The starting design was a 72-residue minibinder against an archaeal HTH bat-type domain-containing protein.

Target sequence: MRKVVMRWNITSIQGAKELSKILNICERIEVLAHLGVSPDGIVQLAEVKVREGHDVHELSELDSFKVMDIHEENEDGVLISLLCTHTLAKSAIELSNLHLQCPYGIDAERGMEMRISGLTGAMRRFLALLRLILPPDKVSVITMRNGVVNGWAELLTERQQEVLRFAVERGYYENNKGITIKELAEEMGISRSTFGGHLQQSEKAILTKVGHDLE

Starting binder sequence: MKERTVYLTPLELADILYRYEDELQIKRNDDDTYTITGPFAVDDDDPLGNKRAVIELLGNGKFKVVVTELPQ

The binder laid its first helix and part of its sheet against a mostly helical patch of the target. Binder Leu13, Leu17, Tyr34, Ile55 and Phe63 covered a hydrophobic surface around target Leu129, Leu132 and Ile133. Nearby, binder Asp15, Glu21 and Asp32 formed salt bridges with target Arg125, Arg131 and Lys17, respectively.

All structures and binding changes here were computed, not measured in the lab. Each design was made from the best one so far, called the baseline, and compared with it.

## Design 1: Ala14Met/Tyr34Lys

Binder Ala14, in the first helix, touched target Arg125, and Tyr34, in the third strand, lay against target Leu132 and Ile133. Of the baseline and this variant, the baseline was predicted to be the better binder by far.

Met14 reached target Ser91, Leu95 and Leu129 as well as Arg125, but Lys34 kept only Leu132. The binder's Tyr18 hydrogen bond to target Arg124 and its Asp32 salt bridge disappeared. Crowding at 14 or a charge beside hydrophobic residues at 34 could have been responsible.

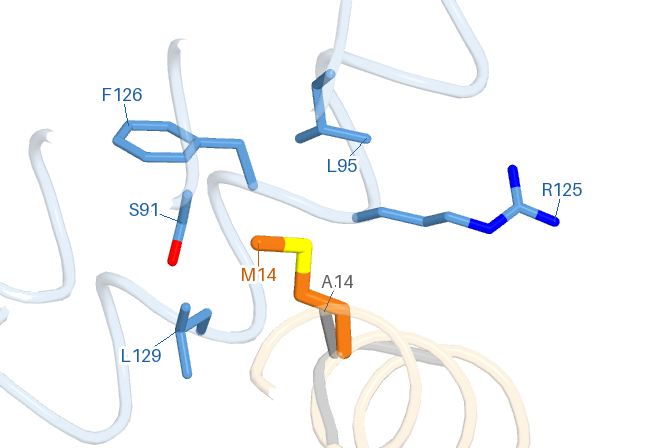
Ala14Met near target Ser91, Leu95, Arg125 and Leu129, with the old side chain gray, the new one orange and target residues blue. The close-ups each come from a single predicted structure, whose polar contacts are dashed; a bond that most other predictions lack is treated as absent in the text.

## Design 2: Tyr34His/Phe63Asn

Binder Tyr34 covered target Leu132 and Ile133, while Phe63, in the fifth strand, met target Thr87, Leu129 and Ile133. With Tyr34His/Phe63Asn, the predicted association was strongly disfavored relative to the baseline.

The binder could not be placed reliably. Two large aromatics had become smaller and more polar, which probably left the hydrophobic patch poorly covered.

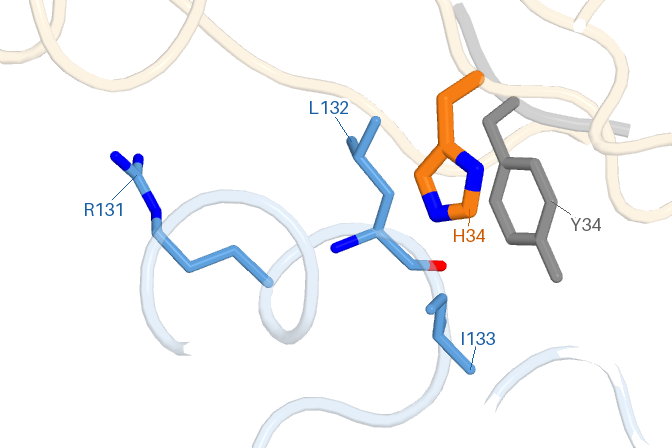
Tyr34His with target Arg131, Leu132 and Ile133.

## Design 3: Ile36Trp/Leu57Gln

Binder Ile36, in the third strand, grazed target Leu132, and Leu57, in the fourth, rested on target Thr87. Swapping in Ile36Trp/Leu57Gln was predicted to leave a much weaker binder.

The modelled arrangement was too uncertain to give contacts. Tryptophan may have been too bulky at 36, or glutamine too polar at 57.

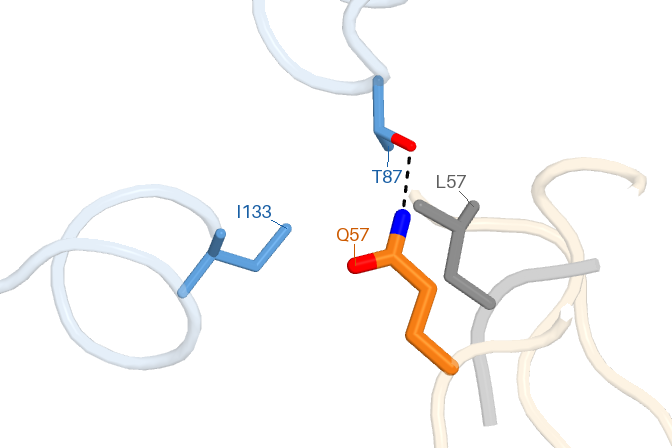
Leu57Gln with target Thr87 and Ile133.

## Design 4: Pro10Arg/Leu57Tyr

Binder Pro10, early in the first helix, touched target Ser91, and Leu57 touched target Thr87. For predicted binding, Pro10Arg/Leu57Tyr was very harmful.

No dependable complex emerged, so contacts offered no explanation. Arginine might have been repelled by nearby target Lys90, or the rigid tyrosine ring might not have fitted.

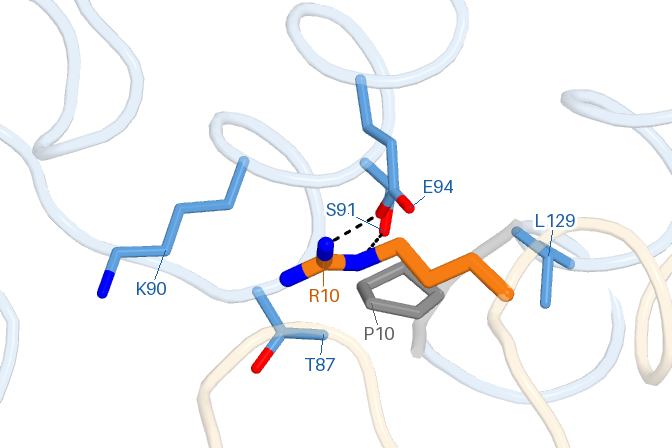
Pro10Arg with target Thr87, Lys90, Ser91, Glu94 and Leu129.

## Design 5: Tyr18Val/Leu57Met

Binder Tyr18, in the first helix, lay against target Arg124 and hydrogen-bonded to it, while Leu57 contacted target Thr87. If tested, Tyr18Val/Leu57Met was expected to come out ahead of the baseline.

Val18 gave up the hydrogen bond but touched both Arg124 and Arg125, and Met57 reached target His86, Thr87 and Ile133. Binder Glu21 gained a salt bridge to Arg124, and the backbones of binder Leu58 and Gly59 hydrogen-bonded to target Thr87 and Lys90, respectively. A smaller residue at 18 and a flexible, nonpolar one at 57 may have let the binder settle closer, though their effects were not separated. This design became the baseline.

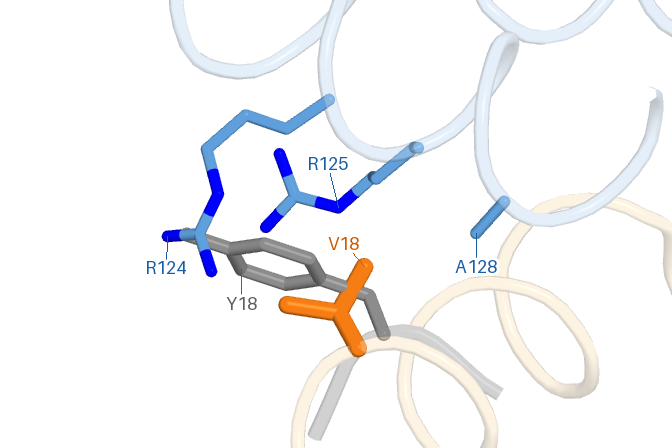
Tyr18Val with target Arg124, Arg125 and Ala128.

## Design 6: Leu13Phe/Leu17Tyr

In the first helix, binder Leu13 touched target Leu129, and Leu17 sat among target Ala128, Leu129 and Leu132. Between this variant and the baseline, the prediction favored the baseline by a wide margin.

Phe13 added Leu132, but Tyr17 retained only Ala128. Binder Pro10 traded target Ser91 and Glu94 for Thr87 and Leu129, suggesting that the rings displaced the helix from a surface better suited to leucines.

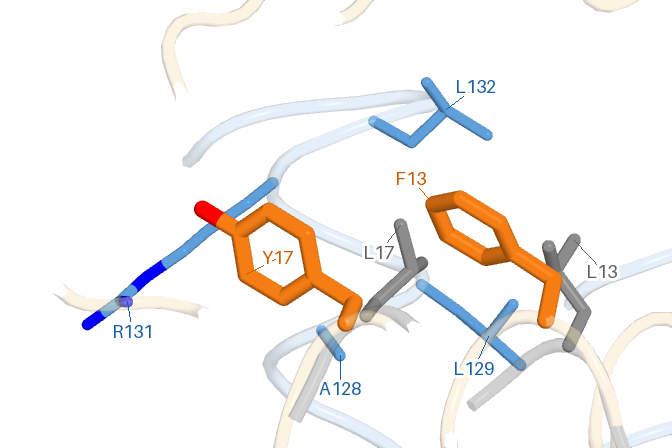
Leu17Tyr and Leu13Phe with target Ala128, Leu129, Arg131 and Leu132.

## Design 7: Ile26Leu/Leu58Pro

Binder Ile26, in the second strand, touched target Leu132, and loop residue Leu58 made a backbone hydrogen bond to target Thr87. For the binder carrying Ile26Leu/Leu58Pro, the modelled association was on par with the baseline.

Leu26 touched target Arg131 and Leu132, while Pro58 made no lasting contact. Binder Arg28 left target Pro135, and the Gly59 bond to target Lys90 went too. Either the loop's bonds mattered little or the leucine offset their loss. The baseline was kept.

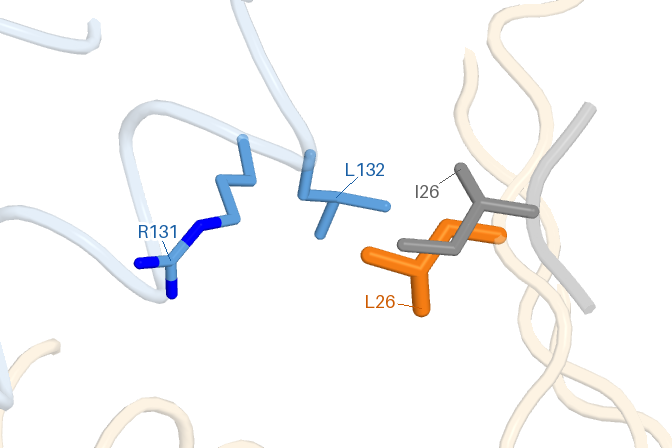
Ile26Leu with target Arg131 and Leu132.

## Design 8: Arg28Asp/Met57Asn

Binder Arg28, in the second strand, lay against target Pro135, and Met57 spanned target His86, Thr87 and Ile133. Introducing Arg28Asp/Met57Asn was predicted to weaken binding greatly.

Asp28 had no consistent partner, and Asn57 made only a hydrogen bond to Thr87. Binder Tyr34 gained a bond to the backbone of target Leu132, but Leu17 lost target Leu129 and Leu132. The new polar bonds apparently could not replace the nonpolar packing.

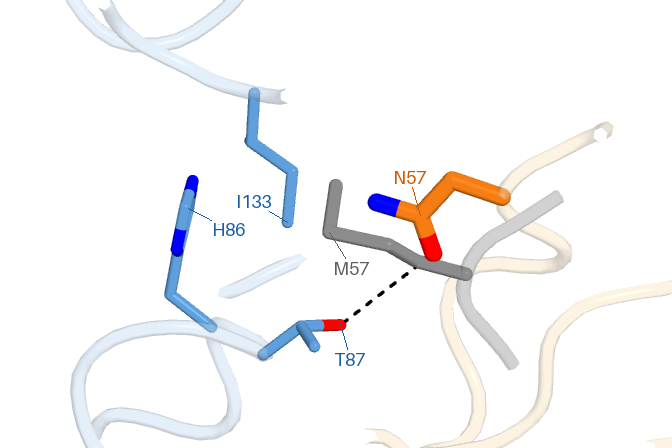
Met57Asn with target His86, Thr87 and Ile133.

## Design 9: Asp15Thr/Tyr34Trp

Binder Asp15, in the first helix, formed a salt bridge with target Arg125, and Tyr34 covered target Leu132 and Ile133. Asp15Thr/Tyr34Trp was harmful to predicted binding.

Thr15 only brushed Arg125. Trp34 kept both partners and hydrogen-bonded to the Leu132 backbone, but binder Ile26, Arg28 and Asp32 lost contacts. The missing salt bridge, the larger ring nudging the sheet, or both could explain the decline.

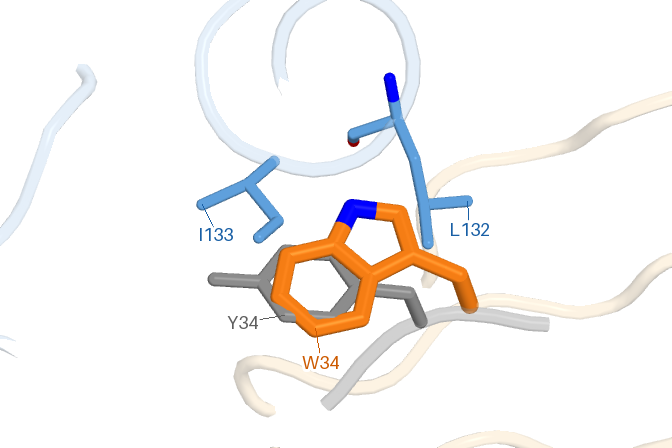
Tyr34Trp with target Leu132 and Ile133.

## Design 10: Pro10Ile/Leu11Arg

Binder Pro10 touched target Ser91 and Glu94, and its helix neighbor Leu11 touched target Leu95 and Arg125. In a test, Pro10Ile/Leu11Arg would be expected to finish ahead of the baseline.

Ile10 kept both partners and added target Lys90. Arg11 lay against Arg125 despite their like charges, and the binder's Leu58 backbone bond was lost. Broader packing at 10 may have helped, but neither mutation was tried alone, and the contacts showed no clear benefit from arginine. Both were carried into the new baseline.

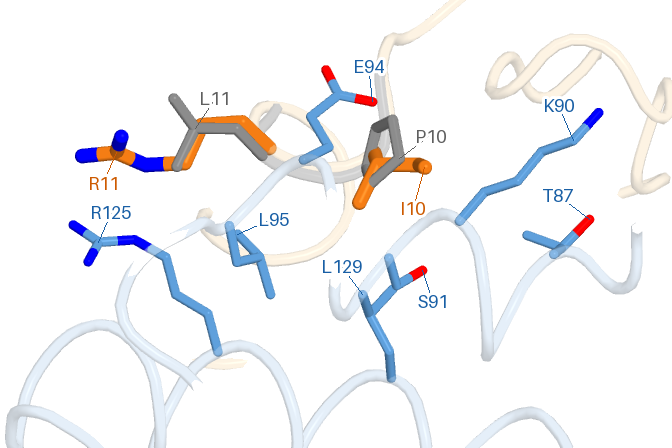
Pro10Ile and Leu11Arg with target Lys90, Ser91, Glu94, Leu95 and Arg125.

## Design 11: Ile10Ser/Tyr34His

Binder Ile10 contacted target Lys90, Ser91 and Glu94, while Tyr34 contacted target Leu132 and Ile133. Of the two designs, the baseline was the better predicted binder.

Ser10 lost Lys90 but hydrogen-bonded to Ser91 and Glu94. His34 touched Leu132 and bonded to its backbone, yet no longer reached Ile133. Reduced nonpolar coverage at either position could have been the cost.

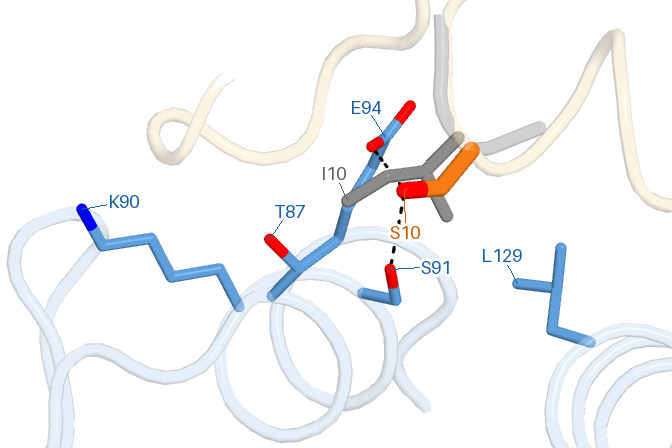
Ile10Ser with target Lys90, Ser91 and Glu94.

## Design 12: Leu24Ile/Tyr34His

Binder Leu24, in a loop, had marginal contact with target Arg131, and Tyr34 lay over target Leu132 and Ile133. With Leu24Ile/Tyr34His, the computed association was heavily disfavored relative to the baseline.

Ile24 held no stable contact. His34 touched Leu132 and bonded to the Arg131 backbone but again missed Ile133, and binder Ile26 came away from Arg131 and Leu132. Histidine seemed a poor substitute for tyrosine, and branching at 24 may have further disturbed the sheet.

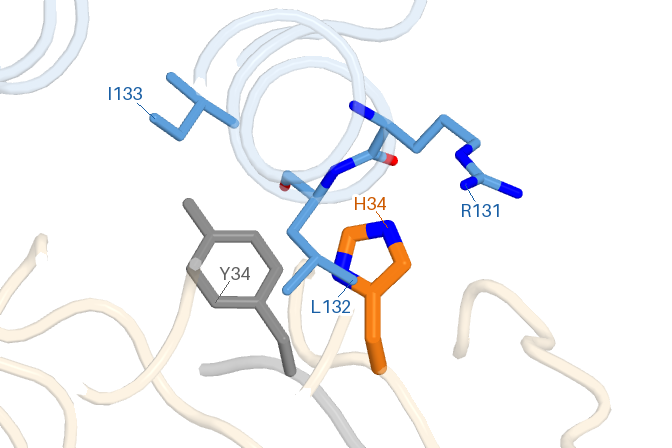
Tyr34His with target Arg131, Leu132 and Ile133.

## Design 13: Leu13Trp/Asp32Tyr

Binder Leu13 rested on target Leu129, and Asp32, in the third strand, by now only skimmed target Lys17. Swapping in Leu13Trp/Asp32Tyr gave a far weaker binder in the prediction.

The binder's position on the target was uncertain. As in design 6, an aromatic at 13 may have been too large, though Tyr32 could also have contributed.

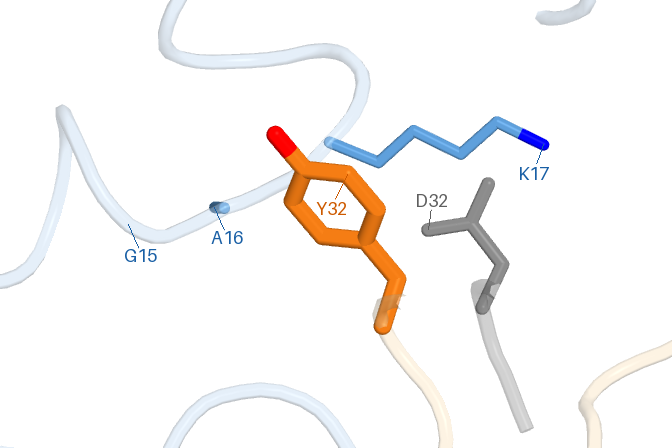
Asp32Tyr with target Gly15, Ala16 and Lys17.

## Design 14: Ile10Ser/Gly59Pro

Binder Ile10 met target Lys90, Ser91 and Glu94, and loop residue Gly59 bonded to Lys90 through its backbone. For predicted binding, Ile10Ser/Gly59Pro was essentially inconsequential.

Ser10 again hydrogen-bonded to Ser91 and Glu94, perhaps making up for lost packing, and Pro59 preserved the backbone bond. Unless proline masked a cost from serine, this pointed to Tyr34His as the main liability in design 11. The baseline stood.

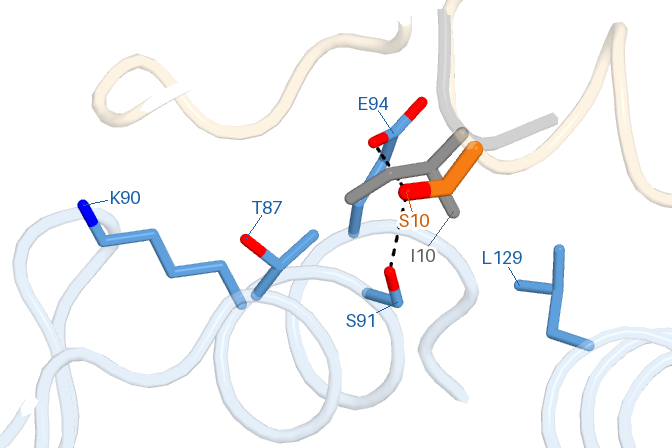
Ile10Ser with target Lys90, Ser91 and Glu94.

## Design 15: Arg28Gln/Gly59Leu

Binder Arg28 hydrogen-bonded to the backbone of target Arg131 and Leu132 and touched target Pro135, while Gly59 bonded to target Lys90. If tested, Arg28Gln/Gly59Leu was expected to come out about level with the baseline.

Gln28 and Leu59 reproduced all these contacts. Position 28 apparently needed reach and a hydrogen-bond donor more than a charge, and the backbone bond at 59 tolerated different side chains. Neither mutation was retained.

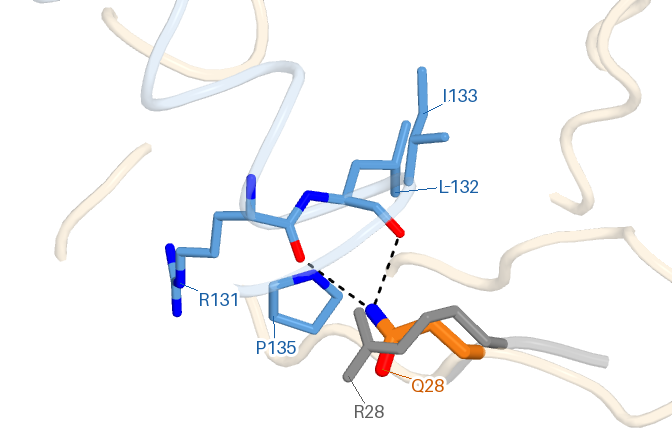
Arg28Gln with target Arg131, Leu132, Ile133 and Pro135.

## What the predictions favored

The best overall was design 10, carrying Pro10Ile/Leu11Arg/Tyr18Val/Leu57Met. It was predicted to bind far better than the starting design, with a confidently modelled interface.

Final binder sequence: MKERTVYLTIRELADILVRYEDELQIKRNDDDTYTITGPFAVDDDDPLGNKRAVIEMLGNGKFKVVVTELPQ

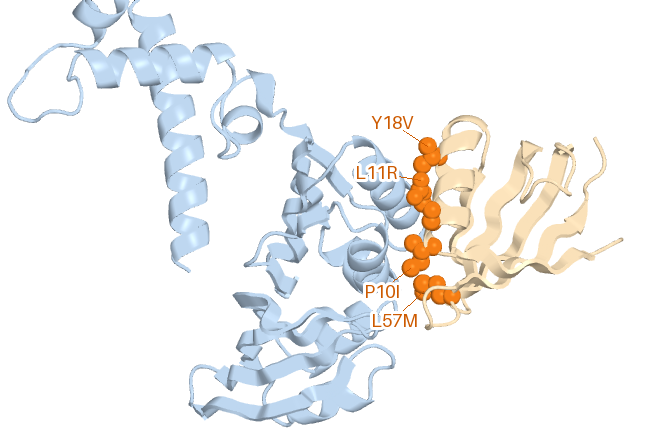
The final complex, with the target pale blue, the binder pale orange and side chains that differ from the start as orange spheres.

Because mutations came in pairs, preferences at single positions remained inferences. The predictions favored close nonpolar coverage of target Leu129, Leu132 and Ile133, with leucines at binder positions 13 and 17, tyrosine at 34, isoleucine at 55 and phenylalanine at 63. Flexible methionine at 57 suited target Thr87 and Ile133, and either isoleucine or leucine served at 26.

Along target Arg124 and Arg125, the favored binder had small Ala14 and Val18, with acidic Asp15 for the salt bridge. Position 28 accepted a long hydrogen-bond donor, arginine or glutamine. Position 10 accommodated isoleucine or, apparently, serine, and the loop at 58 and 59 was permissive. Arg11 belonged to the best design without a clear role.

The predictions argued against aromatics at binder 13 and 17, extra bulk at 14 or 36, replacing Tyr34, aspartate at 28, and polar side chains at 57 or 63. New hydrogen bonds did not rescue designs that uncovered the target's hydrophobic patch.